A tryptophan sits on a helix of our target, the molybdate transport system regulatory protein, and offers its broad, flat ring to a binding partner. Around it lie a tyrosine, some arginines, a short strand and a glycine-rich loop. Against this surface we set a 64-residue helical minibinder. Every structure and every effect on binding here is computed, and none is measured.

The target: MSSENRLHFSASRSKQISNATDVMTDAPQPPLKPILRISFSGQDRLGRGKMELLEHIQETGSISAAGRAMDMSYRRAWLLISELNHMFREPVVESQRGGQKGGGAALTPFGEELLRRFRSMETTLRAAIADDLNWLEINRNPAEASSEKS

The starting binder: NKPAEYNLRFFETQFEYPEEAKKKRKEAGEEGDDEDAIVLDDPEFLEFYNEQMKKLKEEIAANQ

Predicted complex (target, then binder):
């Protein structure tokens, strides 16, 4: 170590004042988060709850595991999936075992594309209104903005 | 109605009646439990499930 300092010599003035360099300022307030919801004609809605459920199904391969990960009731999960499979020309969620009992679920190719597009829409939205989100954050009531984390 | 038939068949693969789960465990022991399947052992949810499955079957029959 000292050799680059040799050379390095020098170097070491950068010692590392503290390992607290890993303290990172990763504790800043979370930025404001817009919530995207698309209302279809009738009563159909596409929003965060359905998309999170699809993500968890994709990651875990089962409704049971996805519901546990989201702390979501089986009734709620049933309703969301039922609605998704009705909303479009193609189903969104399918059985992994080709119709056999035993659970197991996956996204259809259409469901994967739906999830990808919705997440892309969220990203585009957040970028497009970033200055407005910053303006909102700056003008928040300080008492509300300084809430403790957790 | 294609969505109704799809949902009926899909949900049939995801849920088990208590008698089916008990029989499966008796035949295969503790290792026979499938963590992915959901057992209909909550009376309120079982009632909901049966009503929804009935609605799906009626919707399918109406389109025949």
């Amino acid at each position: 170590m000292s050799s680059e300092n040799r050379l390095h010599f020098s170097a070491s003035r950068s010692k590392q004042i503290s390992n607290a360099t890993d303290v990172m300022t990763d504790a800043p307030q979370p930025p404001l988060k817009p919530i995207l919801r698309i209302s279809f004609s009738g009563q159909d809605r596409l929003g965060r709850g359905k998309m999170e459920l699809l993500e968890h199904i994709q990651e875990t391969g089962s409704i049971s595991a996805a519901g546990r990960a989201m702390d979501m009731s089986y009734r709620r999960a049933w309703l969301l999936i039922s609605e998704l499979n009705h909303m479009f020309r193609e189903p969104v969620v399918e059985s992994q075992r080709g119709g056999q009992k035993g659970g197991g679920a996956a996204l259809t190719p259409f469901g994967e594309e739906l999830l990808r597009r919705f997440r892309s829409m969220e990203t585009t939205l957040r970028a497009a209104i970033a200055d407005d989100l910053n303006w909102l954050e700056i003008n928040r009531n300080p008492a509300e903005a300084s809430s403790e984390k957790s | 109605n294609k969505p109704a038939e799809y949902n009926l068949r899909f949900f049939e693969t995801q849920f088990e009646y208590p008698e089916e789960a008990k029989k499966k465990r008796k035949e295969a022991g503790e290792e026979g439990d499938d963590e992915d399947a959901i057992v209909l052992d909550d009376p309120e949810f079982l009632e909901f499930y049966n009503e929804q499955m009935k609605k799906l079957k009626e919707e399918i029959a109406a389109n025949q």

That tryptophan is the target's Trp78. The binder's first helix runs past it and along the strand, the second lies near the target's Ser64 and Tyr74, and the third crosses Arg75 and Trp78. Residues we name below position 60 are the binder's, and those above are the target's. Each trial mutates the best design so far, which we call the template.

## Trial 1: Phe10 and Gln14

We begin on the first helix, with serine in place of Phe10 and lysine in place of Gln14. The phenylalanine rests against the target's Ile63, Ile81, Ala105 and the strand from Val93 to Ser95; the glutamine touches Ile63 and Gly103 and hydrogen-bonds to the Gly104 backbone. Predicted affinity is far lower, and no reliable binding arrangement emerges. Emptying a hydrophobic patch and bringing a charge beside it could both contribute.

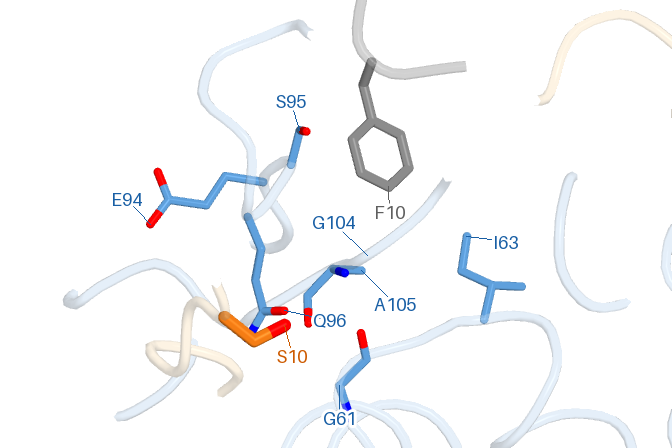
Serine in place of Phe10, overlaid on the earlier pose near the target's Ile63, Glu94 and Ser95, with the old side chain gray, the new one orange and target residues blue. Here and below, any dashes link polar atoms that lie close in one sampled model; the text follows the consensus of the predictions, so the two can differ.

## Trial 2: Thr13 and Glu20

Next come tyrosine in place of Thr13 and isoleucine in place of Glu20. The threonine nestles against the target's Ser95 and glycine-rich loop, making backbone hydrogen bonds, while the glutamate pairs with Lys101. The modelled interaction gets much weaker. The binder shifts: Tyr13 touches Ser95 and Gly103 without those backbone bonds, and Ile20 finds no lasting partner. The bulky ring, the lost salt bridge or both may be responsible.

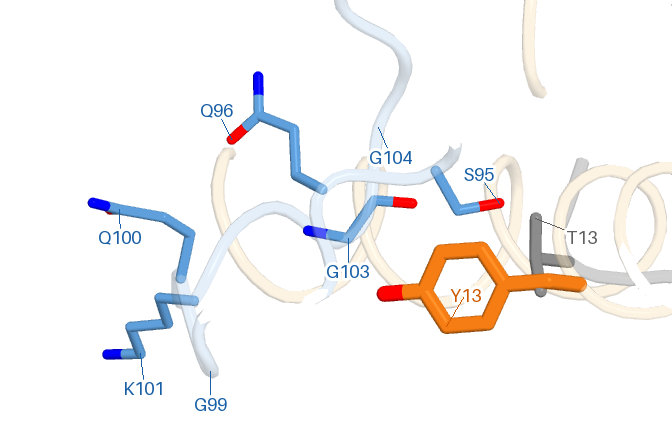
Tyrosine in place of Thr13, beside the target's Ser95, Gln100 and Gly103.

## Trial 3: Phe11 and Phe15

Now we put tyrosine in place of Phe11 and isoleucine in place of Phe15. Both original rings lean on the target's Trp78, and Phe11 also meets Ile81 and Ser82. The pair is predicted to destabilize the complex severely, leaving its geometry uncertain. Perhaps the added hydroxyl has no room, or isoleucine covers the tryptophan poorly.

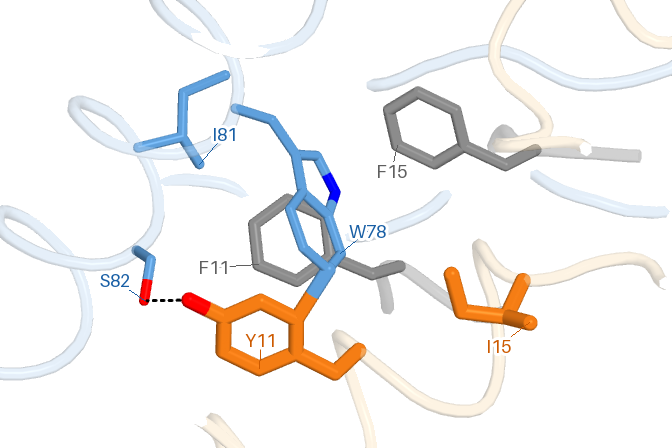
Tyrosine in place of Phe11 and isoleucine in place of Phe15, with the target's Trp78, Ile81 and Ser82.

## Trial 4: Ile38

On the second helix, we try lysine in place of Ile38, which lies against the target's Ile63, Ser64 and Tyr74. Predicted affinity is lower. The lysine makes no steady contact, and the binder moves, gaining hydrogen bonds to Ser95 but loosening Phe11 from Ile81. In this pose, the isoleucine's hydrophobic contact seems worth having.

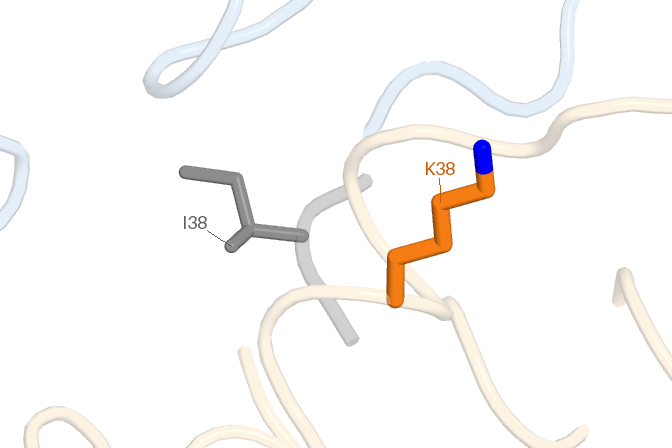
Lysine in place of Ile38, with the old binder overlaid on the new pose and no target residue near enough to draw.

## Trial 5: Pro18 and Gln52

Here we have valine in place of Pro18, which has no regular target contact, and methionine in place of Gln52, which touches the target's Trp78. The modelled interaction gets stronger, and this becomes the template. Val18 reaches Tyr74, Met52 stays on Trp78, and the binder settles differently, bringing Gln14 to Trp78 and Ser95. Methionine plausibly suits an aromatic face better, and removing proline may regularize the first helix, but we cannot divide the credit.

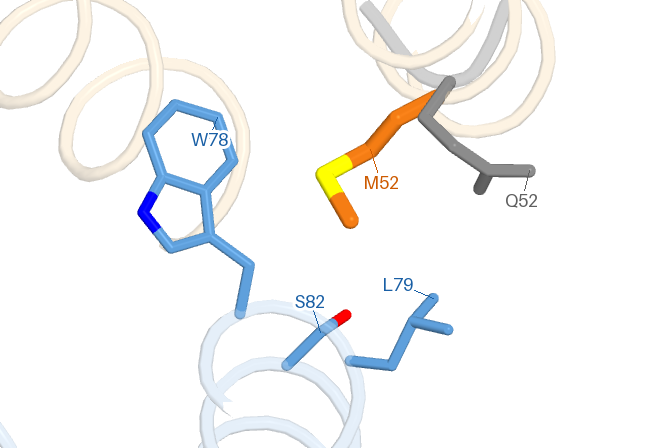
Methionine in place of Gln52, near the target's Trp78, Leu79 and Ser82.

## Trial 6: Phe11

Consider serine in place of Phe11, whose ring sits against the target's Trp78, Ile81 and Ser82. This single mutation is predicted to destabilize the complex greatly, and the binder no longer has a dependable placement. Serine is presumably too small and polar to cover that surface.

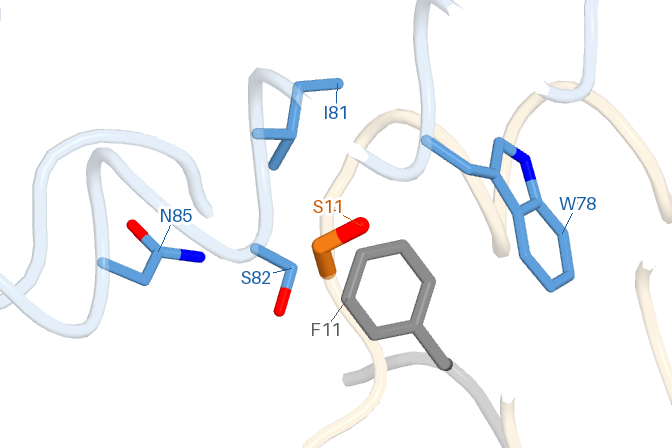
Serine in place of Phe11, overlaid on the earlier pose beside the target's Trp78, Ile81 and Ser82.

## Trial 7: Asn7 and Tyr49

This trial puts histidine in place of Asn7 and isoleucine in place of Tyr49. The asparagine hydrogen-bonds to the target's Ser82 and Asn85, and the tyrosine, on the third helix, touches Trp78. Predicted affinity is much lower, with no trustworthy structure to inspect. Histidine may not reproduce the compact amide's bonds, and isoleucine may fall short of the tryptophan.

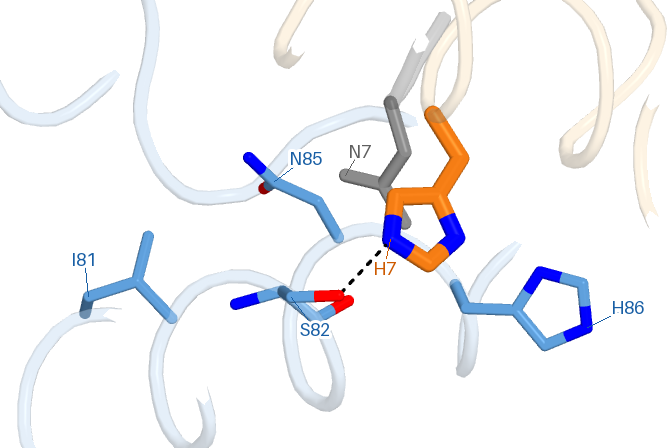
Histidine in place of Asn7, near the target's Ser82, Asn85 and His86.

## Trial 8: Tyr6

One residue along, we put histidine in place of Tyr6, which contacts the target's Asn85 and Pro91 and hydrogen-bonds to the Val93 backbone. Predicted affinity is about the same, and the template keeps its tyrosine. Histidine preserves those contacts and also touches Glu94, so either polar ring appears able to do the job.

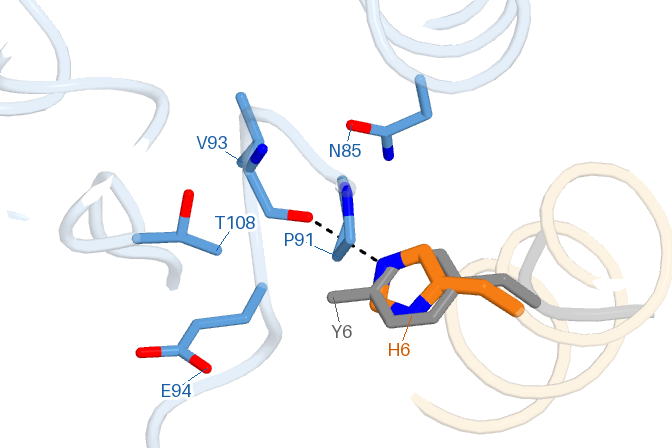
Histidine in place of Tyr6, among the target's Asn85, Pro91, Val93 and Glu94.

## Trial 9: Asp36 and Phe48

We turn to tyrosine in place of Asp36 and glutamate in place of Phe48. The aspartate hydrogen-bonds to the target's Ser64 and pairs with Arg68; the phenylalanine lies across Arg75, Trp78 and Leu79. The modelled interaction gets far weaker. Tyr36 keeps the Ser64 bond and reaches Tyr74 but gives up Arg68, while Glu48 forms a salt bridge with Arg75 and leaves Trp78 and Leu79. The new contacts apparently cannot repay those surrendered.

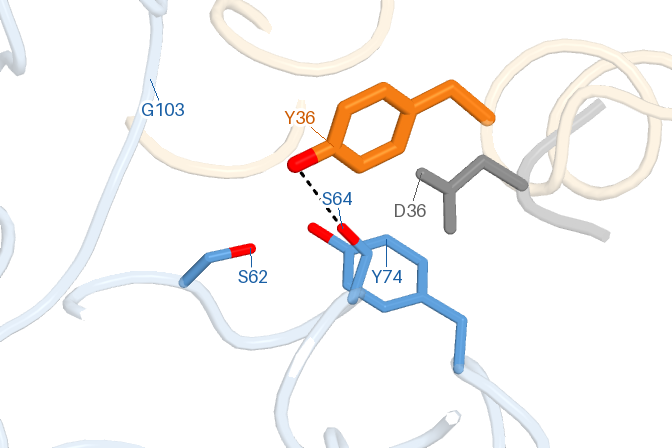
Tyrosine in place of Asp36, near the target's Ser64 and Tyr74, with the old binder overlaid on the new pose.

## Trial 10: Glu12 and Ile38

Now glycine goes in place of Glu12, and lysine in place of Ile38. In the current template, neither original residue holds a steady target contact. The pair is predicted to stabilize the complex, and we carry both forward. Neither newcomer engages the target, though the binder's Glu35 gains contact with Ser64, so the contacts offer little explanation. This same lysine hurt in trial 4, when Ile38 still had packing to lose, which suggests that its effect depends on the pose or the accompanying mutation.

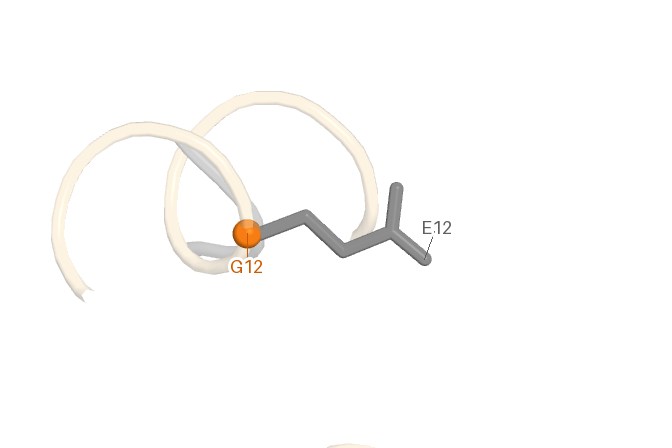
Glycine in place of Glu12, with no target residue close enough to show.

## Trial 11: Tyr17

Take arginine in place of Tyr17, a first-helix ring resting on the target's Arg97 and Gly104. The modelled interaction gets weaker. Arg17 hydrogen-bonds to the backbone of Gln96 and Gly104, but the binder's Glu20 loses its salt bridge with Arg97. A positive charge is probably a poorer neighbour for that arginine than an aromatic ring.

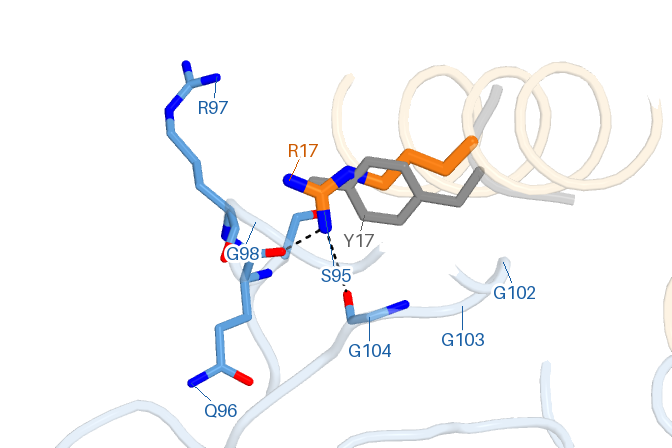
Arginine in place of Tyr17, beside the target's Gln96, Arg97 and Gly104.

## Trial 12: Glu30

In the loop after the first helix, we put glycine in place of Glu30, which has no persistent contact with the target. Predicted affinity is higher, and we have a new template. Gly30 makes no steady contact either, but Phe15 gains contact with the target's Trp78, Val18 moves there from Tyr74, and Glu35 hydrogen-bonds to Tyr74. A more flexible loop may let the helices seat better.

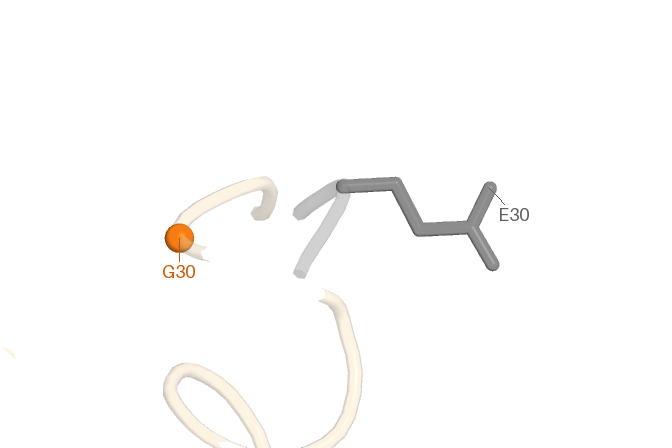
Glycine in place of Glu30, with the old binder overlaid on the new pose and no target residue within drawing range.

## Trial 13: Phe10 and Lys38

Our next mutations are tryptophan in place of Phe10 and glutamine in place of Lys38. The phenylalanine occupies the patch formed by the target's Ile63, Ile81 and strand, and the lysine by now touches Tyr74. Together they are predicted to destabilize the complex sharply. Trp10 keeps its neighbours and adds a hydrogen bond to Ser95, but Gln38 loses Tyr74, Phe11 leaves Ile81, and Phe15 and Val18 leave Trp78. The larger ring may be prying the helix away, although the glutamine could share the blame.

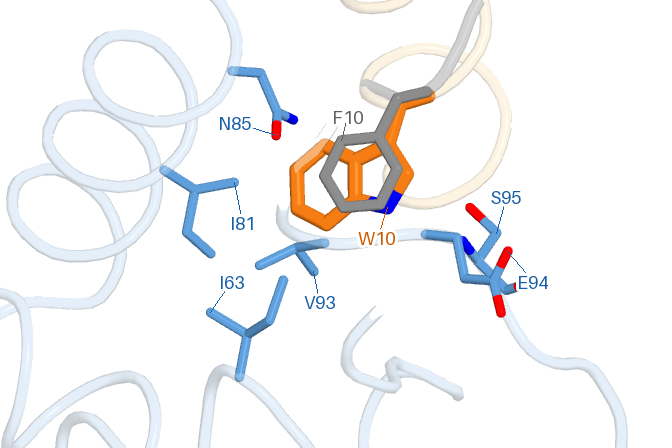
Tryptophan in place of Phe10, among the target's Ile63, Ile81, Val93 and Ser95.

## Trial 14: Gln14 and Asp33

We try methionine in place of Gln14 and tyrosine in place of Asp33. The glutamine touches the target's Ile63 and Trp78 and hydrogen-bonds to Ser95 and the Gly104 backbone; the aspartate, in a loop, only grazes Lys101. Predicted affinity is far lower. Met14 keeps the packing without the hydrogen bonds, Tyr33 merely brushes Arg68, and Glu35 lets go of Tyr74. The missing amide is a likely cause, though it is not tested alone.

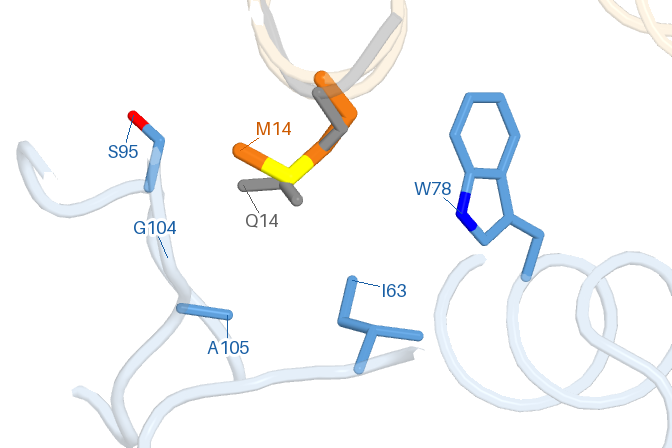
Methionine in place of Gln14, near the target's Ile63, Trp78, Ser95 and Gly104.

## Trial 15: Phe45 and Met52

On the third helix, we put tryptophan in place of Phe45 and tyrosine in place of Met52. Both original residues touch the target's Trp78, and Phe45 also meets Tyr74 and Arg75. The modelled interaction gets much weaker. Trp45 retains those partners, but Tyr52 trades Trp78 for a hydrogen bond to Ser82, and Gln14, Phe15 and Val18 lose Trp78 too. Extra bulk seems to disrupt the cluster around it.

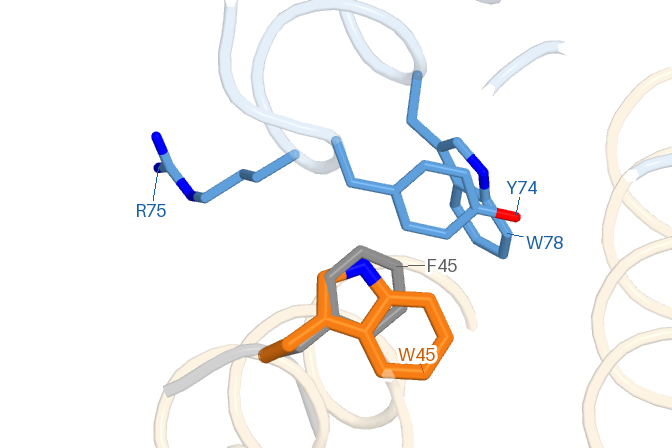
Tryptophan in place of Phe45, against the target's Tyr74, Arg75 and Trp78.

## Trial 16: Phe11 and Glu20

Here isoleucine goes in place of Phe11 and methionine in place of Glu20. The ring contacts the target's Trp78, Ile81 and Ser82, and the glutamate pairs with Arg97. The mutations are predicted to destabilize the complex heavily, and no convincing docked structure results. A branched side chain may be a poor substitute for a flat ring, and methionine cannot form the salt bridge.

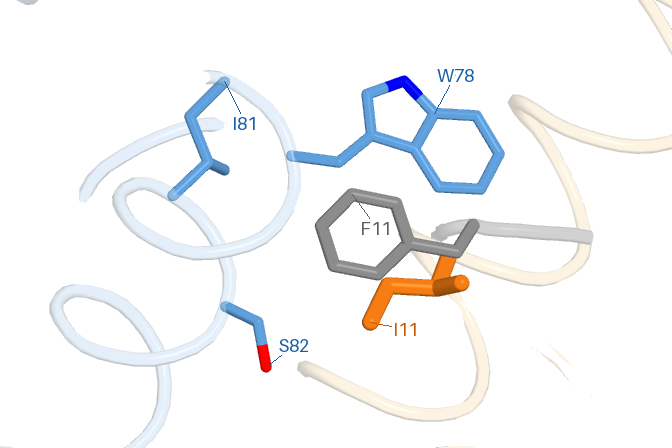
Isoleucine in place of Phe11, beside the target's Trp78, Ile81 and Ser82.

## What the target wants

The best design comes from trial 12 and carries Gly12, Val18, Gly30, Lys38 and Met52. Its interface is confidently modelled, and its predicted affinity is far higher than the starting binder's.

Its sequence: NKPAEYNLRFFGTQFEYVEEAKKKRKEAGGEGDDEDAKVLDDPEFLEFYNEMMKKLKEEIAANQ

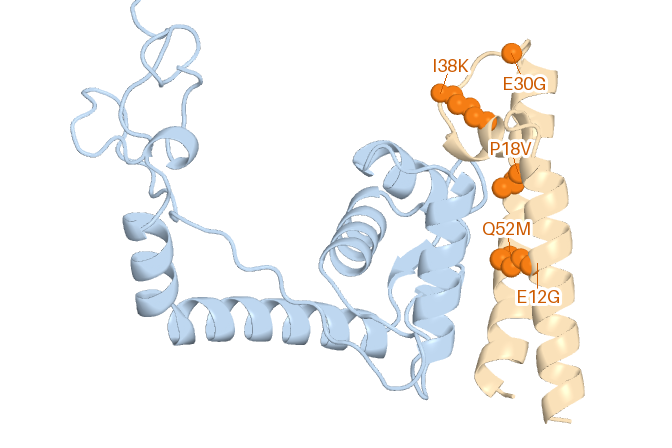
The whole final complex, with the target pale blue, the binder pale orange and side chains that differ from the start as orange spheres.

The predictions favor enclosing the target's Trp78 in fitted, mostly hydrophobic side chains: the binder's Phe11, Phe15, Val18, Phe45, Phe48, Tyr49 and Met52. The case for Phe11 is clearest, since serine alone there is so costly. Next door, they favor Phe10 on the Ile63 and Ile81 patch, although its replacements always come with another mutation.

Around that core, the predictions favor amides at binder positions 7 and 14 for hydrogen bonding, a polar ring at 6 and tyrosine at 17. Acidic residues face the target's arginines, with Glu20 at Arg97 and Asp42 and Glu44 at Arg75. Glycine at loop position 30 appears to help indirectly.

What they discourage is shrinking the core rings, crowding the core with larger ones, or placing arginine beside the target's Arg97. Above all, they disfavor gaining a hydrogen bond or salt bridge at the expense of packing on Trp78.